# Editing an antibody against a CopG domain protein

The target is a ribbon-helix-helix CopG domain-containing protein from Herbaspirillum, possibly just one domain of it. Its site combines an N-terminal loop with two helical stretches and the turn between them.

Target sequence: MPTLSKHVSRPHTDTSVAVTFRLEADEEKRLAELARQDLRTRSSFVRLLILRGMAAYDNDVKAGRA

Starting antibody Fv: VH: QVQLQESGPGLVKPSETLSLTCTVSGGSISSSNYLWGWIRQPPGKGLEWIGSIMYNGYTSYNPSLKSRVTISVDTSKNQFSLKMNSMTAADTAVYYCARIYLNLDDDDDPDVPNYFDYWGQGTLVTVSS VL: QSALTQPPSVSGAPGQRVAISCTGSSANIGDGYAVHWYQQLPRTAPKLLIYGSSNRASGVPDRFSGSQSGTSASLVITGLQPEDEADYFCQSIDFLTNAAVFGTGTKVTVL

Predicted complex (target, then binder):
């Protein structure tokens, strides 16, 4: 079993923080399918959507919708 | 062992569409651990990724080229193809096809390797009237 | 989505050590994406040299080594040989666009 020690440079390094949550089964199935369509791992795609969602929320605050 | 070979015309007129095909031999294109990619290199310059395709047809494209690029796959012929519309002199380059190692399994850490392990020889495409 | 930055050229005498830097950003190398390296001999296709930041591809001599730290990576060639004269490109992934991003390229000259 070869070990690649340089894996410590992965996104969940000493500066990253894990966040966990639960989804309904149909929500997770759709999420996983969309991630694959975008050629991303599920974790990568979740992070992309969260960043986009936070940007959208910031815009709503600026416009007085949130 | 796996070999890739580009084919298509070496000369394209301005405003016309480039069409290239990559034939894969010594291995199957229908592998869930690999993507199939197109990369170009203008003479004397660096490498630019154009886009990638999975055997089931899912694609990802360079945002700067996306509006005029289509990549397709034909698993029955073990081939994938590039179409690029509205060619200009700036698109003159050597075009490479390549295999990309990828693991999309979410059970692994997000350290997805995404490297180009086998390349075709390249084909020069000149855009000239 | 900007290119990874490499020095345009480095040089060394046979037997010497040269190092090639590859500088990215928090959007790619600094986000934990591995760095891969390719060797391109004159008028040939690129060939995979190093993958996963430090793993040598099959047939690559152990005088080639790679490392990564922060937003940067490095390729080191020890015991420089005349056949190492080539262009070298690093590559990573940009998170937001999911794009493969290549470095600007470094010409290694053996004196």
């Amino acid at each position: 079993m070869p070990t690649l020690s340089k894996h410590v440079s992965r996104p969940h390094t000493d500066t990253s923080v894990a966040v966990t949550f639960r989804l309904e089964a149909d929500e997770e199935k759709r999420l996983a399918e969309l991630a694959r369509q975008d050629l991303r791992t599920r974790s990568s795609f979740v992070r992309l959507l969260i960043l986009r969602g936070m940007a959208a929320y910031d815009n709503d605050v600026k416009a007085g919708r949130a | 062992q796996v070999q890739l070979q580009e084919s298509g015309p070496g000369l394209v007129k301005p405003s016309e569409t480039l069409s290239l095909t990559c034939t894969v031999s010594g291995g199957s294109i229908s592998s869930s651990n690999y993507l199939w990619g197109w990369i170009r290199q203008p003479p004397g310059k660096g490498l630019e990724w154009i886009g990638s395709i999975m055997y089931n047809g899912y694609t990802s494209y360079n945002p700067s080229l996306k509006s005029r690029v289509t990549i397709s796959v034909d698993t029955s012929k073990n081939q994938f193809s590039l179409k690029m519309n509205s060619m200009t002199a700036a698109d003159t380059a050597v075009y490479y096809c390549a295999r990309i190692y990828l693991n999309l399994d979410d059970d692994d850490d997000p350290d997805v390797p995404n490297y180009f392990d086998y390349w075709g020889q390249g084909t020069l495409v000149t855009v000239s009237s | 989505q900007s290119a990874l930055t490499q020095p345009p050229s480095v040089s060394g005498a046979p037997g010497q050590r040269v190092a090639i830097s590859c500088t990215g950003s928090s959007a790619n190398i600094g986000d934990g994406y591995a760095v891969h390296w390719y060797q391109q001999l004159p008028r040939t296709a690129p060939k995979l040299l190093i993958y996963g930041s430090s793993n040598r591809a099959s047939g690559v001599p152990d005088r080639f080594s790679g490392s990564q730290s922060g937003t940067s990576a490095s390729l080191v060639i020890t015991g420089l040989q005349p056949e190492d004269e080539a262009d070298y490109f690093c590559q990573s992934i940009d998170f937001l666009t999911n794009a493969a991003v290549f470095g600007t390229g470094t010409k290694v000259t053996v004196l």

Every structure and binding effect here is computed, and none has been measured. Numbering is sequential along each chain. Antibody residues are marked heavy or light, and unmarked residues belong to the target. The starting antibody is the first lead.

## Heavy D109N, light D31T

Problem: What happens when two aspartates become neutral?

Solution: Predicted binding is weaker. Light Asp31 forms a salt bridge with target Arg47, whereas threonine offers only a backbone hydrogen bond. Heavy 109 grazes Arg10 either way, so the lost bridge is the likelier cause.

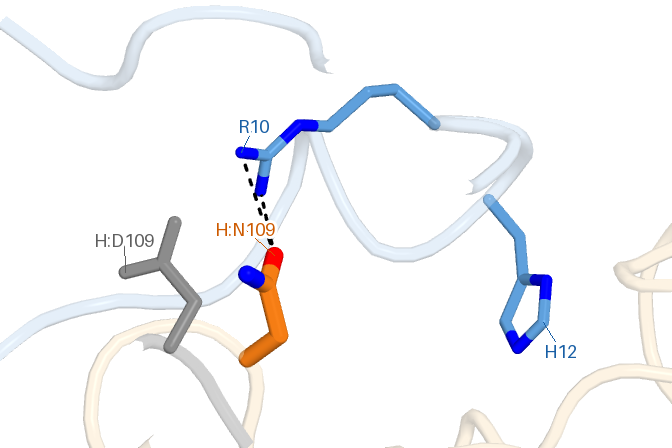
Heavy D109N beside Arg10 and His12, with the old side chain gray, the new one orange and target residues blue. Here and below, any dashes link polar atoms that lie close in one sampled model; only those that persist from model to model count as bonds in the text.

## Heavy L104I, light D31R/S53H

Problem: How do a leucine isomer, a reversed charge and a histidine fare?

Solution: The variant scores about level with the current lead. Heavy Ile104 keeps leucine's packing on target Arg36, Leu39 and Arg40. Light Arg31 trades the Arg47 salt bridge for a backbone hydrogen bond and packing on Arg47 and Leu51, while light His53 reaches Arg10. These gains may offset having two positive charges close together.

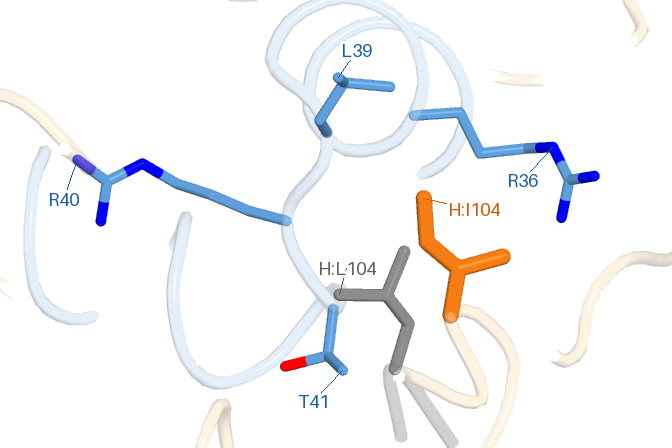
Heavy L104I with Arg36, Leu39 and Arg40.

## Heavy Y58S, light D31L/G32Y

Problem: What if the heavy chain loses a ring and the light chain gains bulk?

Solution: The edits are predicted to weaken binding. Heavy Ser58 loses tyrosine's packing on target Arg36, Gln37 and Leu39. Light Leu31 leaves Arg47 for Arg10 and Ser16. Light Tyr32 packs against Arg47 instead, apparently too little compensation.

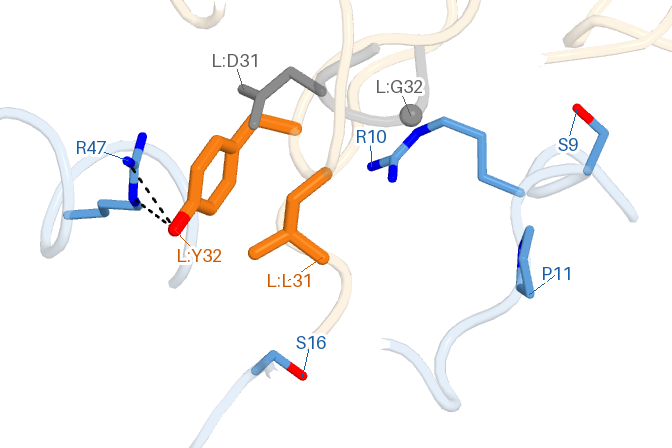
Light D31L/G32Y with Arg10, Ser16 and Arg47.

## Heavy M54T/D111E, light F95N

Problem: What follows from two smaller polar residues and a longer acid?

Solution: The variant scores far below the current lead, with no reliable pose. In the lead, heavy Met54 rests on target Leu39 and heavy Asp111 on Arg10. Light Phe95 covers Ser44, Arg47, Leu48 and Leu51, a partly hydrophobic patch that asparagine probably suits poorly, though that edit is not isolated.

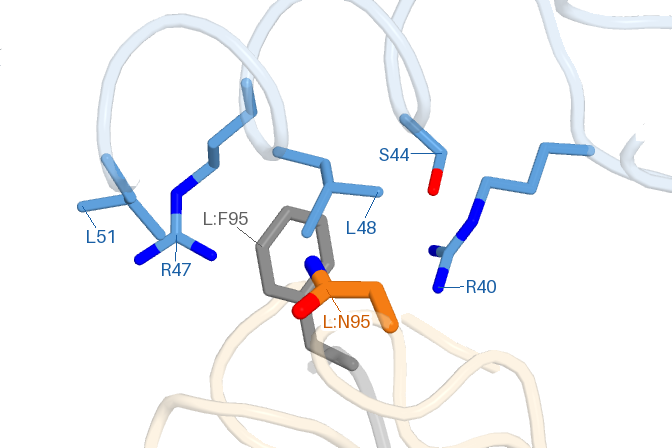
Light F95N with Ser44, Arg47, Leu48 and Leu51.

## Heavy S60K, light L96F/A100S

Problem: What do an added lysine, phenylalanine and serine do?

Solution: They are predicted to strengthen binding, and all three enter the current lead. Heavy Lys60 packs on target Leu39, which serine only brushes. Light Phe96 keeps the backbone hydrogen bond to Arg40 and adds packing on Leu51, while light 100 stays out of contact. Better cover of these leucines plausibly helps.

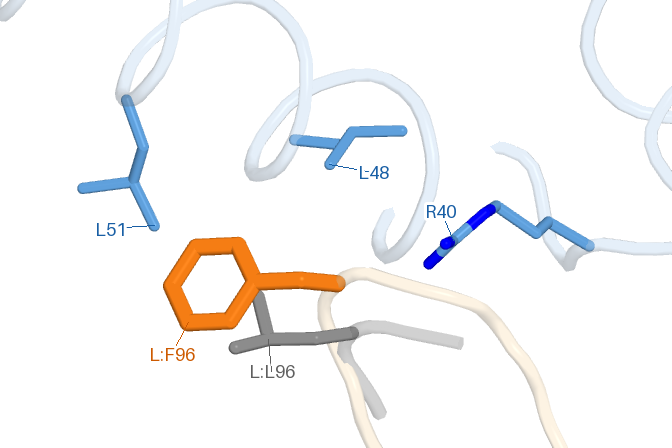
Light L96F with Arg40, Leu48 and Leu51.

## Heavy P110E, light I93T/F96L

Problem: What if light 96 reverts alongside two polar edits?

Solution: Predicted binding is essentially unchanged, and the lead stays. Light Leu96 gives up target Leu51, while heavy Glu110, replacing a proline that skims Thr41, forms a salt bridge with Lys6. Gain and loss may cancel. Light 93 makes no steady contact either way.

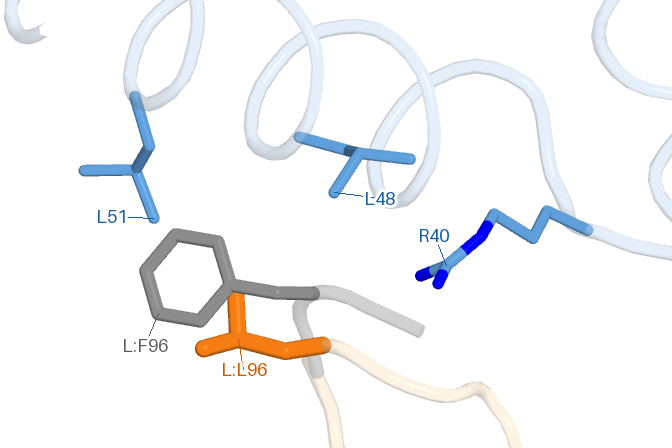
Light F96L with Arg40, Leu48 and Leu51.

## Heavy V112S, light N98K

Problem: How do serine and lysine fare in the two CDR3 loops?

Solution: Predicted binding is much weaker. Light Asn98 hydrogen-bonds to the backbone of target Asp38 and Leu39, but lysine retains only the packing on Arg40. A short amide probably fits this turn better than a long, positive side chain. Heavy 112 goes from no steady contact to grazing Thr41.

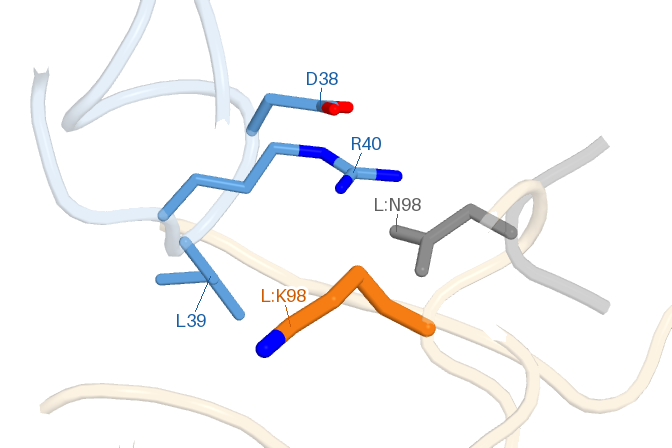
Light N98K with Asp38, Leu39 and Arg40.

## Heavy D107V/D109Y

Problem: What happens when CDR-H3 exchanges two acids for valine and tyrosine?

Solution: The variant scores about the same as the current lead, which stays. Heavy Val107 loses aspartate's hydrogen bonds to target Arg42 and Ser43. Heavy Tyr109 gains hydrogen bonds to Ser43 and Arg47 and packs on Ser44 and Arg47, seemingly an even trade.

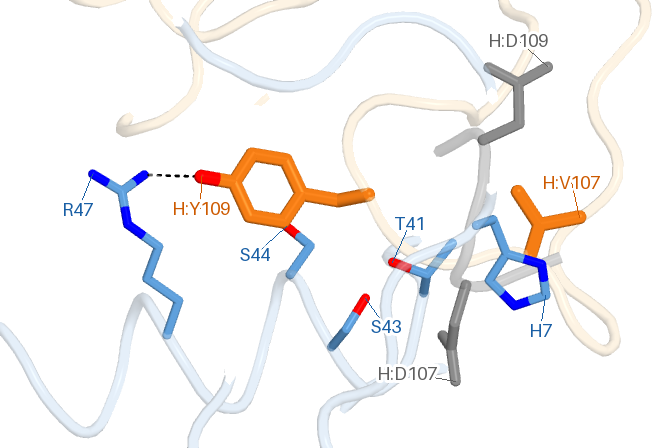
Heavy D107V/D109Y with Ser43, Ser44 and Arg47, the old binder overlaid on the new pose.

## Heavy M54Y/L104E/D111S

Problem: What comes of adding a ring and relocating a negative charge?

Solution: These edits are predicted to weaken binding sharply. Heavy Glu104 only skims target Arg36, where leucine packs on Arg36, Leu39 and Arg40. Heavy 54 moves from Leu39 to Arg36, heavy Tyr58 also leaves Leu39, and heavy Ser111 has no steady contact. Uncovering Leu39 is a likely cost.

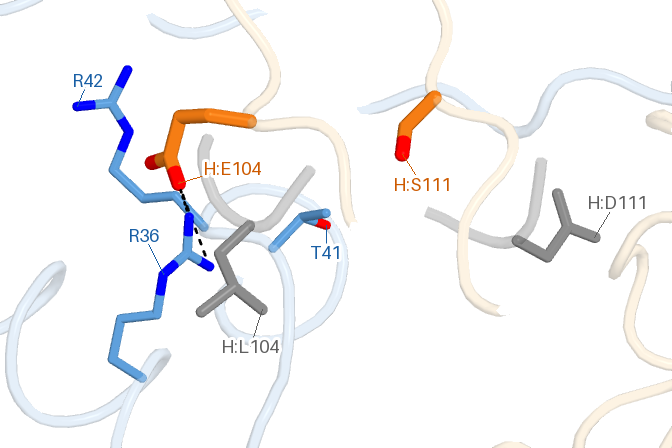
Heavy L104E/D111S near Arg36, Thr41 and Arg42, the old binder overlaid on the new pose.

## Heavy D107N/D108T, light F96H

Problem: What if two acids and a phenylalanine become neutral polar residues?

Solution: The variant scores far below the current lead. Heavy 107 loses its hydrogen bonds to target Arg42 and Ser43, and heavy 108 its backbone bond to Arg10. Light His96 still holds Arg40 but releases Leu51. Losses at these two positions, heavy 107 and light 96, are tolerated earlier, so perhaps they hurt here because little replaces them.

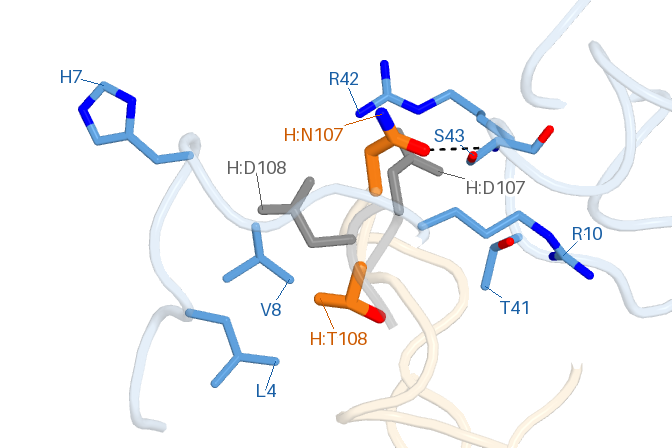
Heavy D107N/D108T with Val8, Arg10, Arg42 and Ser43.

## Heavy T59F, light G32D

Problem: What do an extra ring and an extra acid contribute?

Solution: Predicted binding hardly changes, and neither edit is kept. Light Asp32 takes over the salt bridge to target Arg47 as light Asp31 turns toward Arg10 and Thr13, so the bridge simply moves. Heavy 59 only brushes Leu39 in either form.

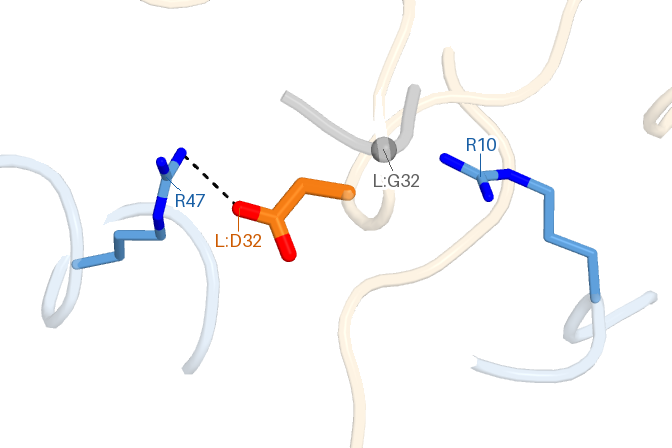
Light G32D with Arg10 and Arg47, the old binder overlaid on the new pose.

## Heavy L104P/D108N, light N98D

Problem: How does a proline fare alongside two acid–amide swaps?

Solution: Predicted binding is far weaker, and no dependable pose emerges. Proline may disrupt heavy 104's packing on target Arg36, Leu39 and Arg40. Light Asp98 lacks asparagine's side-chain hydrogen-bond donor and could repel Asp38. The effect on heavy 108's bond to Arg10 is unknown.

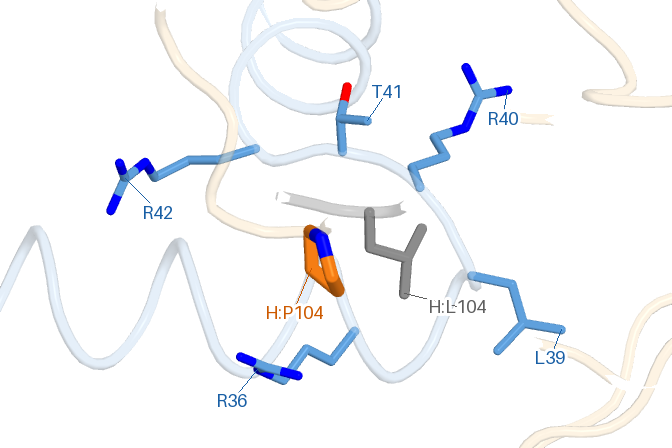
Heavy L104P with Arg36, Leu39 and Arg40.

## Heavy Y101W/P110E

Problem: What does the glutamate do when paired with tryptophan?

Solution: The variant scores above the current lead, and both edits carry forward. Their own contacts don't explain this: heavy 101 has no steady partner before or after, and heavy Glu110 merely grazes target Lys6. The pose shifts, with heavy Asp106 gaining hydrogen bonds to Thr41 and Ser43 as heavy Asp107 loses contacts with Ser43, so the benefit may be indirect.

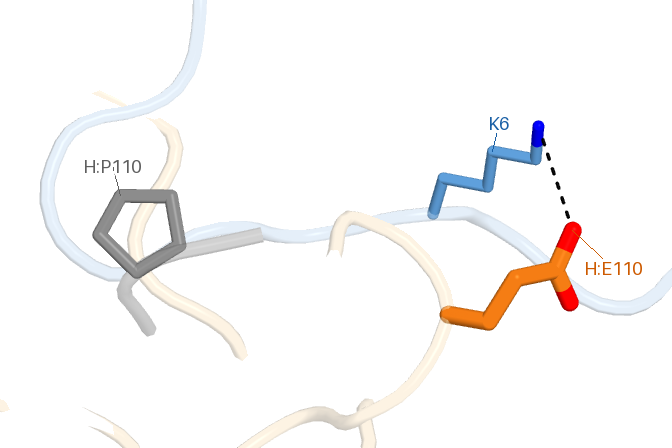
Heavy P110E with Lys6, the old binder overlaid on the new pose.

## Heavy L35E/E110P, light N98G

Problem: What if the proline returns with a new acid and a glycine?

Solution: The edits are predicted to weaken binding greatly, leaving no trustworthy pose. Heavy Leu35 packs on target Leu39, a poor neighbor for glutamate, and glycine removes light Asn98's amide. Either could matter, as could reverting heavy 110.

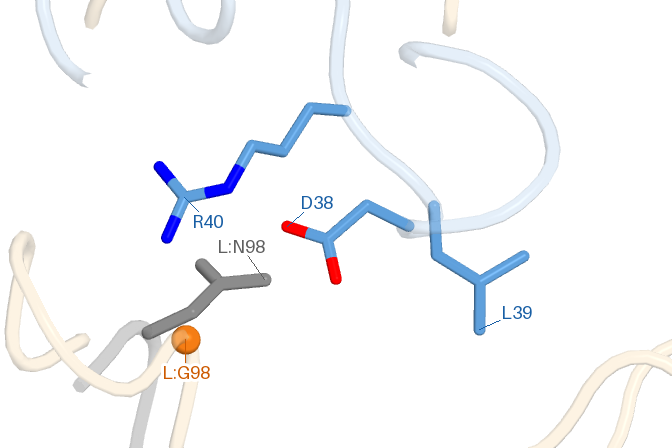
Light N98G with Asp38, Leu39 and Arg40.

## Light D31G/G32R/N98A

Problem: What happens when CDR-L1 turns positive and light 98 shrinks?

Solution: Predicted binding is much weaker. Light Arg32 gains a salt bridge to target Asp14 and a hydrogen bond to Ser16, but sits near positive Arg10. Light Gly31 loses Arg47, and light Ala98 loses the bonds to Asp38 and Leu39. The losses apparently dominate.

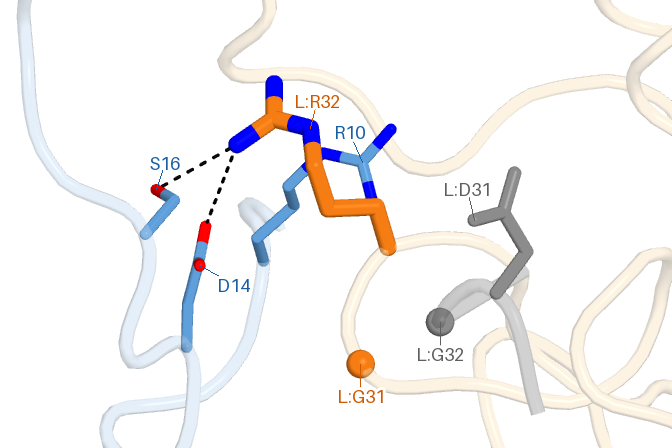
Light D31G/G32R with Arg10, Asp14 and Ser16, the old binder overlaid on the new pose.

## Heavy L104I/P113V, light N98S

Problem: How do two branched residues and a serine perform?

Solution: The variant scores far below the current lead. Heavy Val113 gains packing on target Val8, while heavy Ile104 loses Arg36. Light Ser98 hydrogen-bonds to Arg40 instead of the Asp38 and Leu39 backbone. Since isoleucine is tolerated earlier, light 98 is the stronger suspect.

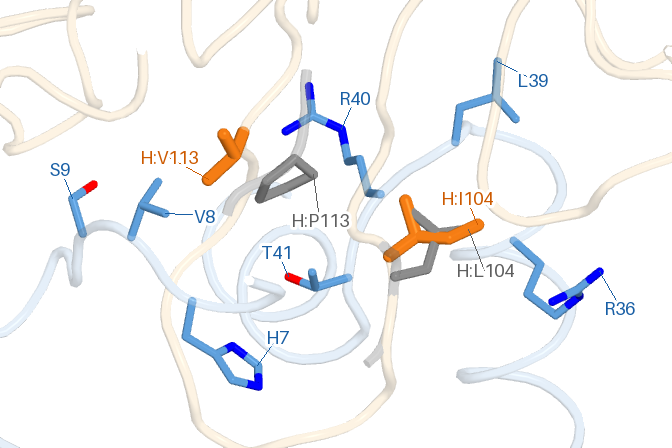
Heavy L104I/P113V with Val8, Arg36, Leu39 and Arg40.

## Heavy Y58I/L104Y, light G32P

Problem: What if the tyrosine changes position and CDR-L1 gains a proline?

Solution: Predicted binding is far weaker. Heavy Ile58 loses target Arg36. Heavy Tyr104 hydrogen-bonds to that residue's backbone but leaves Leu39, and heavy Asp106 loses its bonds to Thr41 and Ser43. The larger ring may displace the loop, outweighing light Pro32's contacts with Arg10 and Arg47.

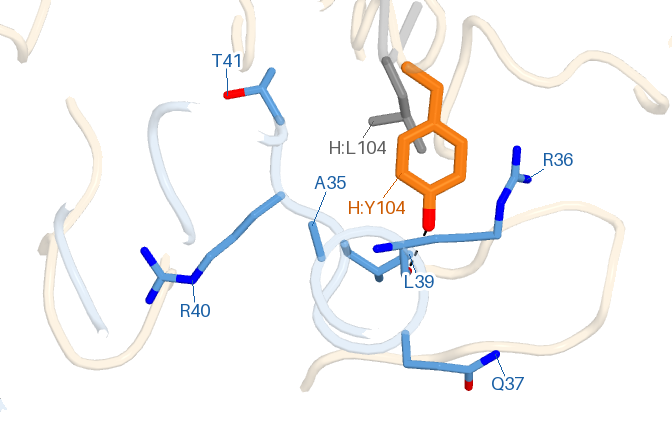
Heavy L104Y with Arg36, Leu39 and Arg40.

## What this target wants

The best design carries heavy S60K/Y101W/P110E and light L96F/A100S. It scores far above the start, with a moderately confident predicted interface.

Final sequence: VH: QVQLQESGPGLVKPSETLSLTCTVSGGSISSSNYLWGWIRQPPGKGLEWIGSIMYNGYTKYNPSLKSRVTISVDTSKNQFSLKMNSMTAADTAVYYCARIWLNLDDDDDEDVPNYFDYWGQGTLVTVSS VL: QSALTQPPSVSGAPGQRVAISCTGSSANIGDGYAVHWYQQLPRTAPKLLIYGSSNRASGVPDRFSGSQSGTSASLVITGLQPEDEADYFCQSIDFFTNASVFGTGTKVTVL

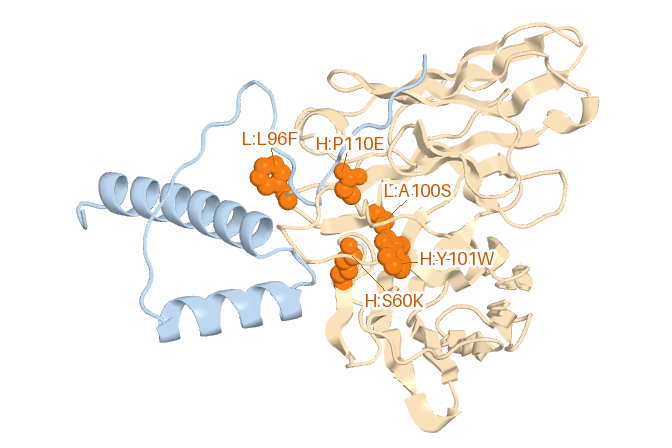
The final complex, with the target pale blue, the binder pale orange and side chains that differ from the start as orange spheres.

Because edits come in groups, each position's role is an inference. The predictions favor surrounding target Leu39 with nonpolar surface from heavy Leu35, Met54, Tyr58, the stem of heavy Lys60 and a leucine-sized residue at heavy 104. On the neighboring helix, they favor light Phe95 over Leu48 and Leu51, with light Phe96 adding cover on Leu51.

Among polar contacts, they favor light Asn98 against the Asp38 and Leu39 backbone, an acid at light 31 or 32 facing Arg47, and CDR-H3 hydrogen bonds near Ser43, finally supplied by heavy Asp106.

The predictions argue against replacing light Asn98, since every variant that does so scores far below its lead. They also disfavor acids at heavy 35 or 104, proline or tyrosine at heavy 104, and losing the rings at heavy 58 or light 95.